The binder covered a largely helical surface on a DUF4219 domain-containing protein from the grass family (Poaceae). Hydrophobic side chains ran along this surface, with charged ones at its margins. The binder, a 65-residue miniprotein, lay against it with two helices.

Target sequence (possibly one domain of the protein): MPRDTSASGALVPSDSAAMVAAATAATMAAGKLPFPLLTRTNYAAWAMRMKYLLRANGAWGAVDREATSSEVDKGKEEMAMTIISQSIDDSTLLRVAEKETAADVWAALRSMHVGVERVREARVQSLRSEFDGLKMGDAESVDDFAARFTTLVGLIRELDDQMEEKYVVKKLLRAVSNKFIHVASSIALFG

Starting binder: MDLATYIEIVRFIFDQFDYRSEKVRKRIKDGETSPEDVQEELIELLEEFQRELEELLDEVDDDDE

The two are predicted to dock like this:
């Protein structure tokens, strides 16, 4: 601990000493740290990292207007816009280009990604549930089953991209193996 | 190997099973054997093709990523 902290004339965050140290380290490394890049699947993590980055630069108040009732300094506003703009791709930047404040840009990015992410997650969950129950029908040919199987895998991969090839192949082979067990039972009954 | 390759292997296995099981069943029509012997041969054929599928499952587990 410093011996005499009362001589500090600058604004000191009311947060713990760990937060102050983190803000200092982020400021010293701001020119060398990669900005978190917003993607279709990382909004929650991206938003958290951005909150820390904006706080470290004293600009979070420009974004979180509920927590700030006072006028936001133009310098802080421009800082927030600069940081946010470097964390999104060009197509996303163009979609929010008409927004005049950092708070409006932030709200638009949240609206674009939270709603879309929830719809995507619900669709993926529905498709994975269908995949888990996928079975080869008694009268179904291998070609018909393979078409249903690959269509479903393709839809899941388009939305999630985390479906491992090994897992998918194992599901295929188990579903096909169950068909042989069923045929064996039929032969034993009619023999 | 990828999914498409395993699908082709599965198609081949089913085609071979269909071909060989039909040949076994036709021997009853041709009067060459009893229904009991055909039933036993079909069960043995099924067990053979099940072992092939289990070997494929084991190969998937042995793949390095």
């Amino acid at each position: 601990m410093p011996r005499d902290t009362s001589a500090s004339g600058a604004l000191v965050p009311s947060d713990s000493a760990a937060m102050v140290a983190a803000a200092t380290a982020a400021t010293m490394a701001a020119g060398k740290l990669p900005f978190p890049l917003l993607t279709r699947t990382n909004y929650a993590a991206w938003a958290m990292r951005m909150k820390y980055l904006l706080r470290a630069n004293g600009a979070w108040g420009a974004v979180d207007r509920e927590a700030t009732s006072s006028e936001v300094d133009k310098g802080k506003e421009e800082m927030a816009m600069t940081i946010i703009s470097q964390s999104i791709d060009d197509s996303t930047l163009l979609r929010v280009a008409e927004k005049e404040t950092a708070a409006d840009v932030w709200a638009a990015l949240r609206s674009m990604h939270v709603g879309v992410e929830r719809v995507r997650e619900a669709r993926v969950q529905s498709l994975r549930s269908e995949f888990d129950g996928l079975k080869m029908g008694d009268a179904e040919s291998v070609d018909d089953f393979a078409a249903r199987f690959t269509t479903l895998v393709g839809l899941i991969r388009e939305l999630d991209d985390q479906m491992e090839e090994k897992y998918v192949v194992k599901k295929l082979l188990r579903a096909v193996s169950n068909k042989f067990i069923h045929v064996a039972s039929s032969i034993a009954l009619f023999g | 190997m990828d999914l498409a390759t395993y699908i082709e292997i599965v198609r081949f296995i089913f085609d071979q099973f269909d071909y060989r099981s039909e040949k076994v069943r036709k021997r009853i029509k041709d009067g060459e054997t009893s229904p009991e012997d055909v039933q036993e041969e079909l069960i043995e054929l099924l067990e053979e093709f099940q072992r092939e599928l289990e070997e494929l499952l084991d190969e998937v587990d042995d793949d390095d990523e």

Every structure and binding outcome here came from computation, not experiment. Each round made one or more replacements in the parent sequence, meaning the best design up to that point, and was judged against it.

## Round 1: Ile7 to Val

Binder Ile7, which packed against target Ala146 from the first helix, became Val. Predicted binding was unchanged, and the parent sequence stayed. Val7 only grazed target Ala146, Thr150 and Leu172. Valine is branched and hydrophobic like isoleucine, so the missing methyl group probably mattered little.

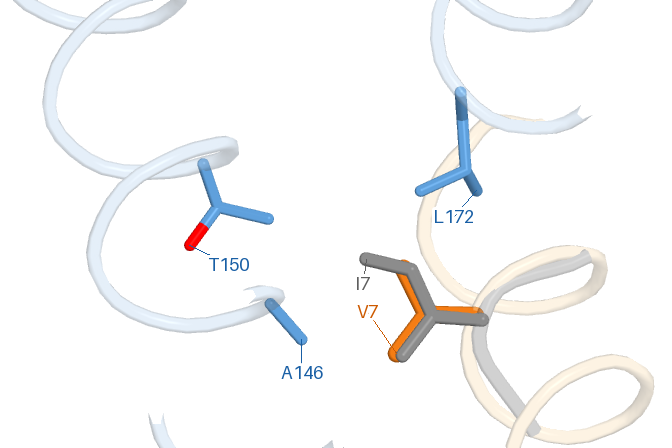
Ile7 to Val near Ala146, Thr150 and Leu172, with the old side chain gray, the new one orange and target residues blue. The close-ups each come from a single predicted structure, whose polar contacts are dashed; a bond that most other predictions lack is treated as absent in the text.

## Round 2: Ile7 to Pro

The same Ile7, resting on target Ala146, was replaced by Pro. The variant was predicted to bind far more weakly and was dropped. It could not be placed reliably on the target. Proline lacks the amide hydrogen that helical hydrogen bonding needs, so it may have distorted the first helix.

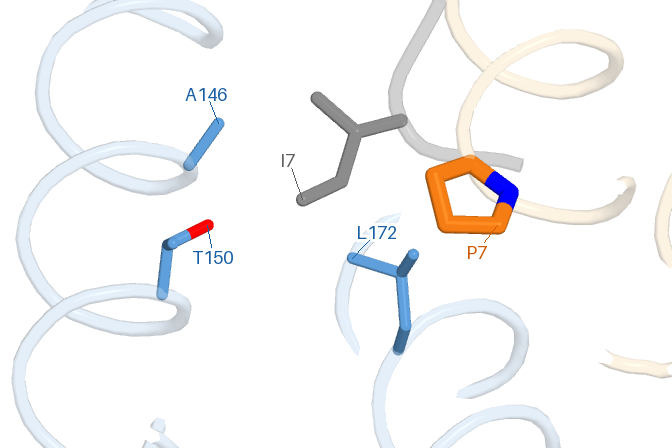
Ile7 to Pro, with target Ala146, Thr150 and Leu172.

## Round 3: Leu3 to Ile, Ile7 to Tyr

Binder Leu3 packed against target Phe149 and Val168 and made a backbone hydrogen bond to Glu165. It became Ile, while Ile7, on target Ala146, became Tyr. Predicted binding was greatly reduced, and neither replacement was kept.

Ile3 retained the hydrogen bond and touched target Glu165, Val168, Val169 and Leu172, but lost Phe149. Tyr7 lay against target Val142 and Ala146 and hydrogen-bonded to Asp143. The lost Phe149 contact or the bulky tyrosine may have outweighed these gains, but the two effects could not be separated.

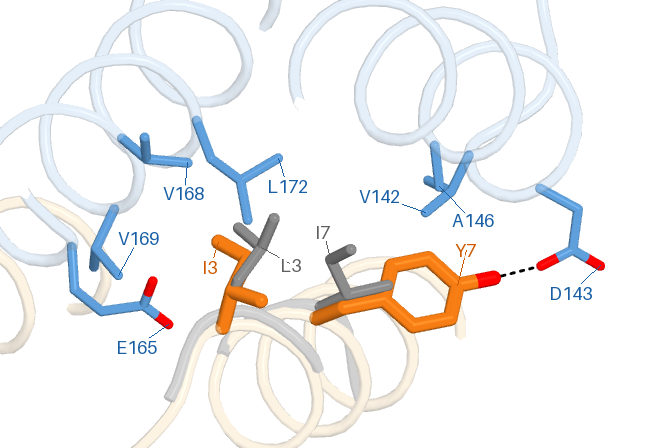
Leu3 to Ile and Ile7 to Tyr, with target Val142, Asp143, Ala146, Glu165, Val168, Val169 and Leu172.

## Round 4: Asp2 to Met, Val10 to His

Binder Asp2, in a loop that brushed target Glu165 and Val169, became Met, and Val10, packed against target Val176, became His. This pair was discarded, being predicted to bind much more weakly. No dependable model of the complex emerged. A larger, polar ring may have fitted poorly in valine's hydrophobic site, though Met2 could also have contributed.

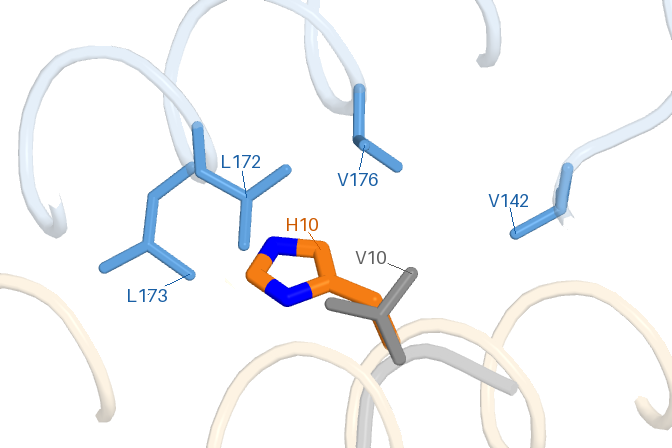
Val10 to His, with target Val142, Leu172, Leu173 and Val176.

## Round 5: Gln39 to Arg, Gln50 to Glu

In the binder's second helix, Gln39 skimmed target Ile187, Ala188 and Gly191, and Gln50 packed against Phe180. They became Arg and Glu, respectively. Predicted binding stayed about level, so the parent sequence remained. Arg39 hydrogen-bonded to the backbone of target Phe190, while Glu50 kept only slight contact with Phe180. Either both effects were small or they offset each other.

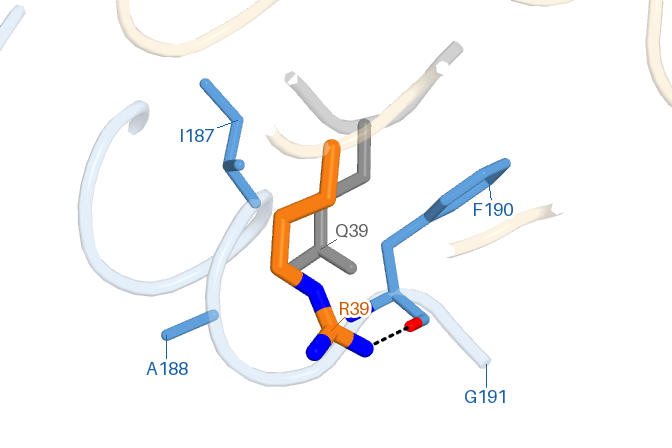
Gln39 to Arg, with target Ile187, Ala188, Phe190 and Gly191.

## Round 6: Leu56 to Gln, Asp61 to Ser

Binder Leu56, against target Leu173, became Gln, and Asp61, in a salt bridge with target Lys170, became Ser. Predicted binding hardly moved, and the pair was not adopted. Gln56 still packed on Leu173, but Ser61 scarcely reached Lys170. The bridge may have been worth little, as is common where water competes, or new contacts such as binder Glu54's hydrogen bond to target Ser177 may have compensated.

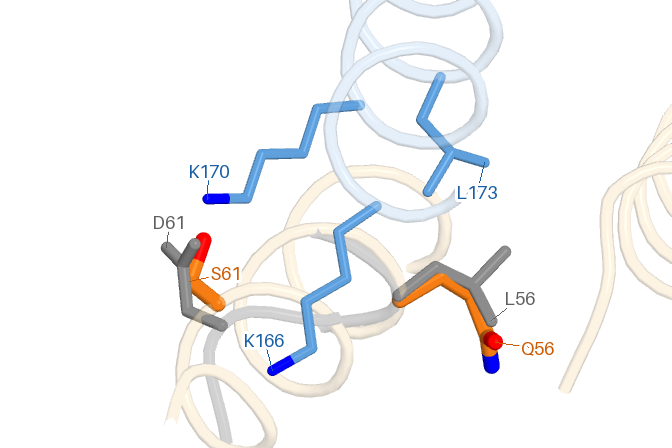
Leu56 to Gln and Asp61 to Ser, with target Lys166, Lys170 and Leu173.

## Round 7: Leu3 to Gly, Leu57 to Ala

Binder Leu3, on target Phe149 and Val168, became Gly, and Leu57, on target Lys170, Leu173 and Arg174, became Ala. The result was predicted to bind more weakly and was set aside. Gly3 kept only the backbone hydrogen bond to target Glu165, and Ala57 lost Lys170. Both replacements removed hydrophobic surface, a likely cause, although their shares were unknown.

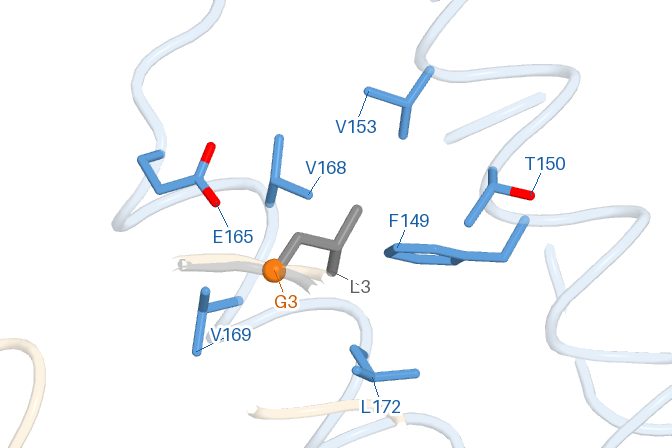
Leu3 to Gly, with target residues including Phe149, Glu165, Val168 and Leu172.

## Round 8: Leu42 to Phe, Asp61 to Ser

Binder Leu42, which touched target Ile187, became Phe, and Asp61, paired with target Lys170, again became Ser. With predicted binding essentially unchanged, the parent sequence stood. Phe42 packed against Ile187 as leucine had, suggesting room for a ring but no evident reward. The salt bridge again seemed dispensable, though the Glu54 hydrogen bond to target Ser177 also reappeared.

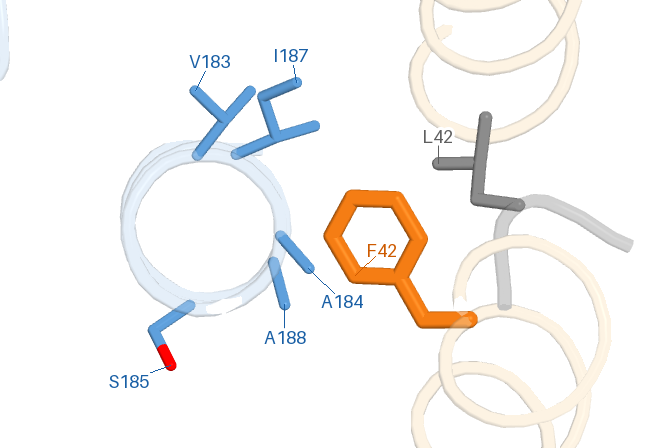
Leu42 to Phe, with target residues including Val183, Ala184, Ile187 and Ala188.

## Round 9: Tyr6 to Arg, Val10 to Ile

Binder Tyr6, against target Val169, became Arg, and Val10, against target Val176, became Ile. Predicted binding fell sharply, and both were rejected. The binder's position on the target became uncertain. Arginine may have brought charge onto a hydrophobic patch, or position 10 may have lacked room for anything larger than valine, which would also fit round 4.

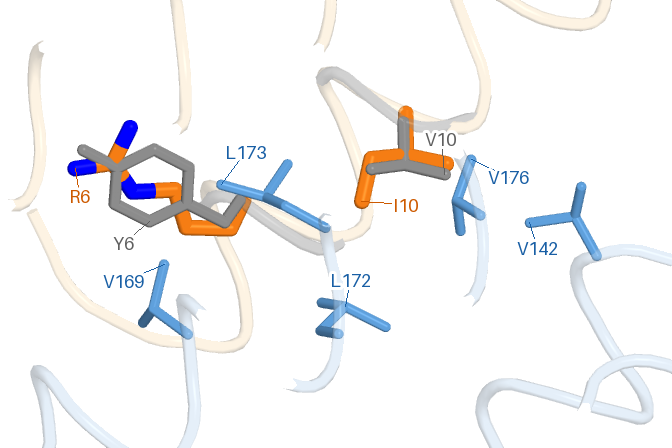
Tyr6 to Arg and Val10 to Ile, with target Val142, Val169, Leu172, Leu173 and Val176.

## Round 10: Leu46 to Thr

Binder Leu46, in the second helix, lay against target Phe180, Val183, Ala184 and Ile187 and was replaced by Thr. This design was predicted to bind more tightly and became the parent sequence.

Thr46 lost Ile187 but kept the other neighbours. New packing appeared between binder Tyr6 and target Leu173, binder Ile43 and target Ala188, and binder Gln50 and target Ile181. The smaller side chain may have let the helices settle better, although those same contacts had appeared in earlier variants without improving predicted binding.

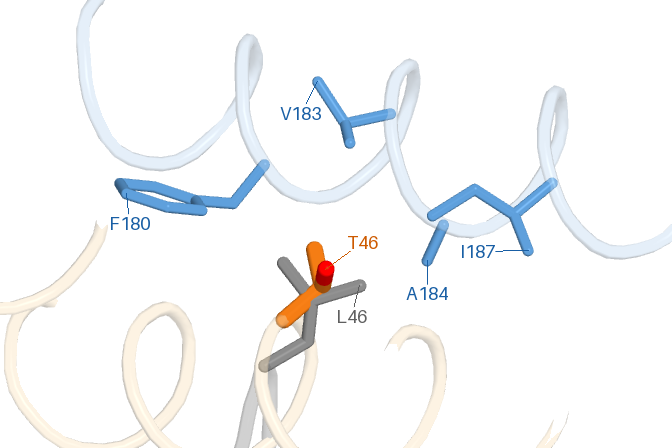
Leu46 to Thr, with target Phe180, Val183, Ala184 and Ile187.

## Round 11: Pro35 to Ala

Binder Pro35, in the second helix and without lasting target contact, became Ala. Predicted binding was much the same, and proline was retained. Ala35 also stayed clear of the target, which probably explained the indifference.

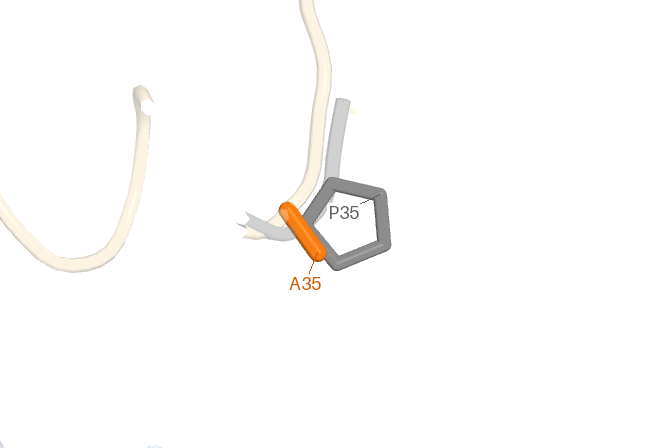
Pro35 to Ala, with no target residue close enough to draw.

## Round 12: Leu57 to Asp

Binder Leu57, packed against target Lys170, Leu173 and Arg174, became Asp. Predicted binding was reduced, so leucine stayed. Asp57 formed salt bridges with Lys170 and Arg174 and a backbone hydrogen bond with Lys170. However, the packing disappeared, as did binder Glu54's hydrogen bond to target Ser177. Consistent with round 7, covering Leu173 and the hydrocarbon stems of the basic residues seemed worth more than pairing their charges.

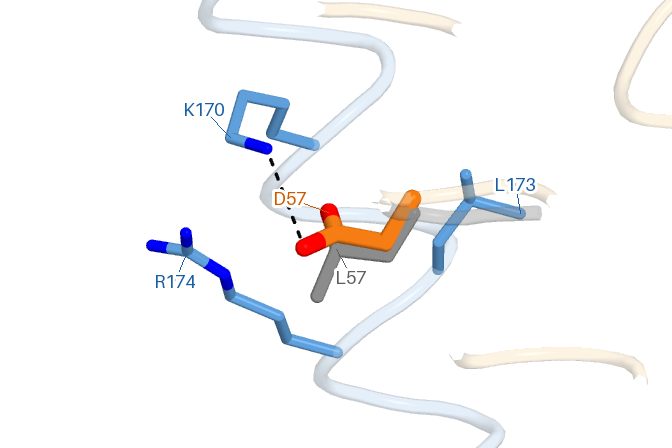
Leu57 to Asp, with target Lys170, Leu173 and Arg174.

## Round 13: Ile7 to Glu, Leu53 to Ser

Binder Ile7, on target Ala146, became Glu, and Leu53, on target Val176, Ser177 and Phe180, became Ser. The variant was predicted to bind far more weakly and went no further. Its binding geometry could not be modelled with confidence. Both replacements put polar groups on hydrophobic surface, so either might have been responsible.

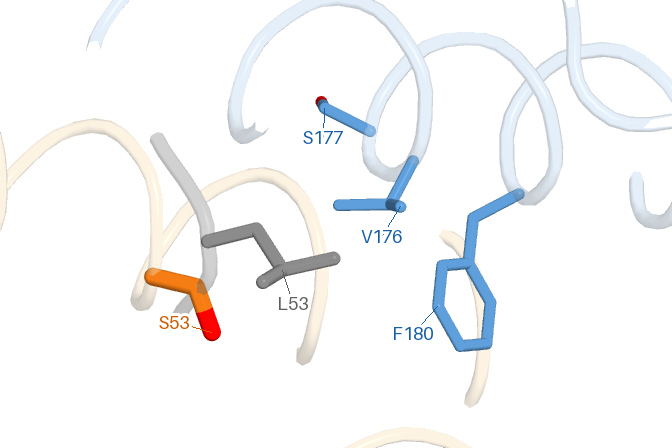
Leu53 to Ser, laid onto the earlier design's pose, with target Val176, Ser177 and Phe180.

## Round 14: Arg11 to Lys, Thr33 to Ile

Binder Arg11, salt-bridged to target Asp143, became Lys, and Thr33, a loop residue with no persistent target contact, became Ile. Predicted binding was improved, and both replacements entered the parent sequence.

Lys11 kept the salt bridge and also packed against target Val142 and Asp143, while Ile33 remained off the interface. Binder Phe17, Arg25 and Leu42 gained contact with target Val183, Ile187 and Ala184, respectively, as Leu3, Tyr6 and Ile7 each lost some packing. This suggested a small shift of the binder, which could not be credited to either replacement alone.

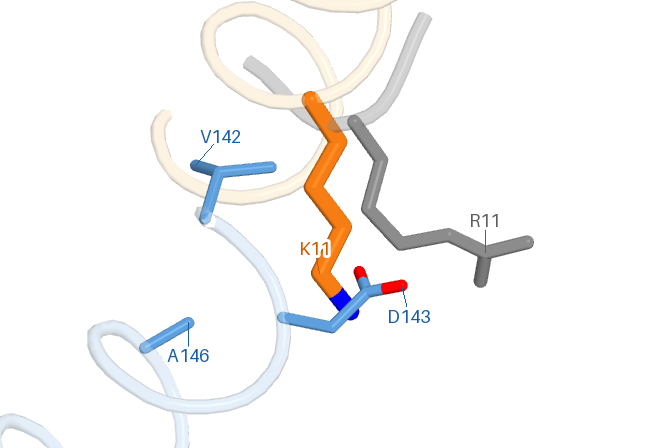
Arg11 to Lys, with target Val142, Asp143 and Ala146.

## Round 15: Asp63 to His

Binder Asp63, in the tail and in only glancing contact with target Lys166, became His. This left predicted binding unchanged and was not carried forward. His63 had no consistent target partner, and the original contact was probably too slight to matter.

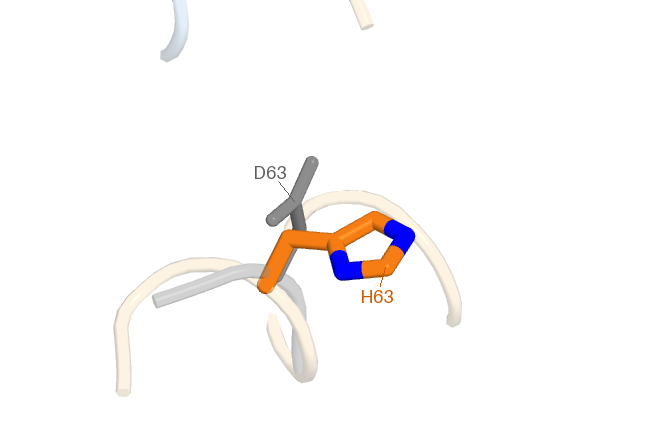
Asp63 to His, with no target residue near enough to show.

## Round 16: Val60 to Asn

Binder Val60, against target Lys166, Val169 and Lys170, became Asn. Predicted binding showed no real change, and valine stayed. Asn60 packed against Lys166 and Val169 and hydrogen-bonded to the Lys166 backbone, perhaps offsetting the lost Lys170 contact. Binder Lys11 also lost its packing on target Val142.

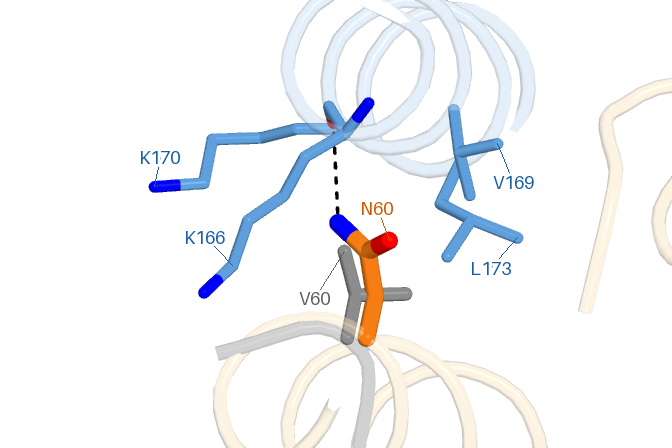
Val60 to Asn, with target Lys166, Val169, Lys170 and Leu173.

## The best design and what the target wants

The best design came from round 14 and carried Arg11 to Lys, Thr33 to Ile and Leu46 to Thr. It was predicted to bind far more tightly than the starting binder, with a confidently modelled interface.

Final binder: MDLATYIEIVKFIFDQFDYRSEKVRKRIKDGEISPEDVQEELIELTEEFQRELEELLDEVDDDDE

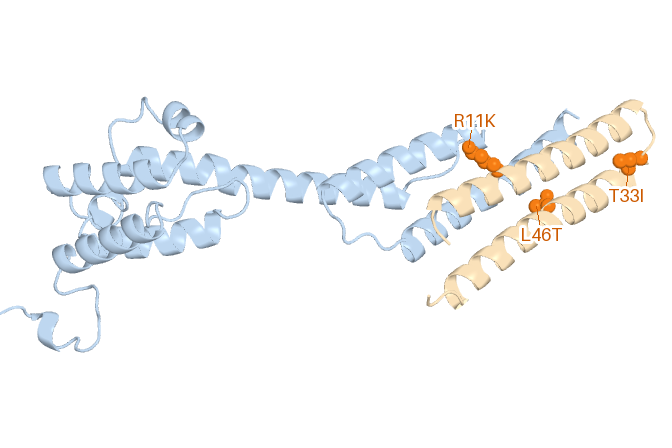
The final complex, with the target pale blue, the binder pale orange and side chains that differ from the start as orange spheres.

The predictions favored hydrophobic cover along the target's helices. Binder Leu3 covered target Phe149 and Val168, Tyr6 covered Val169, and Leu57 covered Leu173 and its basic neighbours. Binder Phe14, Phe17, Phe49 and Leu53 surrounded target Phe180, although the phenylalanines were never varied. Position 7 accepted Ile or Val, and position 46 did better with the smaller Thr than with Leu. Lys11, opposite target Asp143, belonged to the best design but was tested only alongside Ile33. Positions 35, 60 and 63 tolerated the replacements tried, as did 39, 42, 50, 56 and 61 in pairs.

The predictions argued against proline at position 7 and against trading Leu57's packing for salt bridges. Less directly, since these came in pairs, they disfavored larger residues at 7 and 10, loss of leucine at 3, and charged or small polar residues at 6, 7 and 53.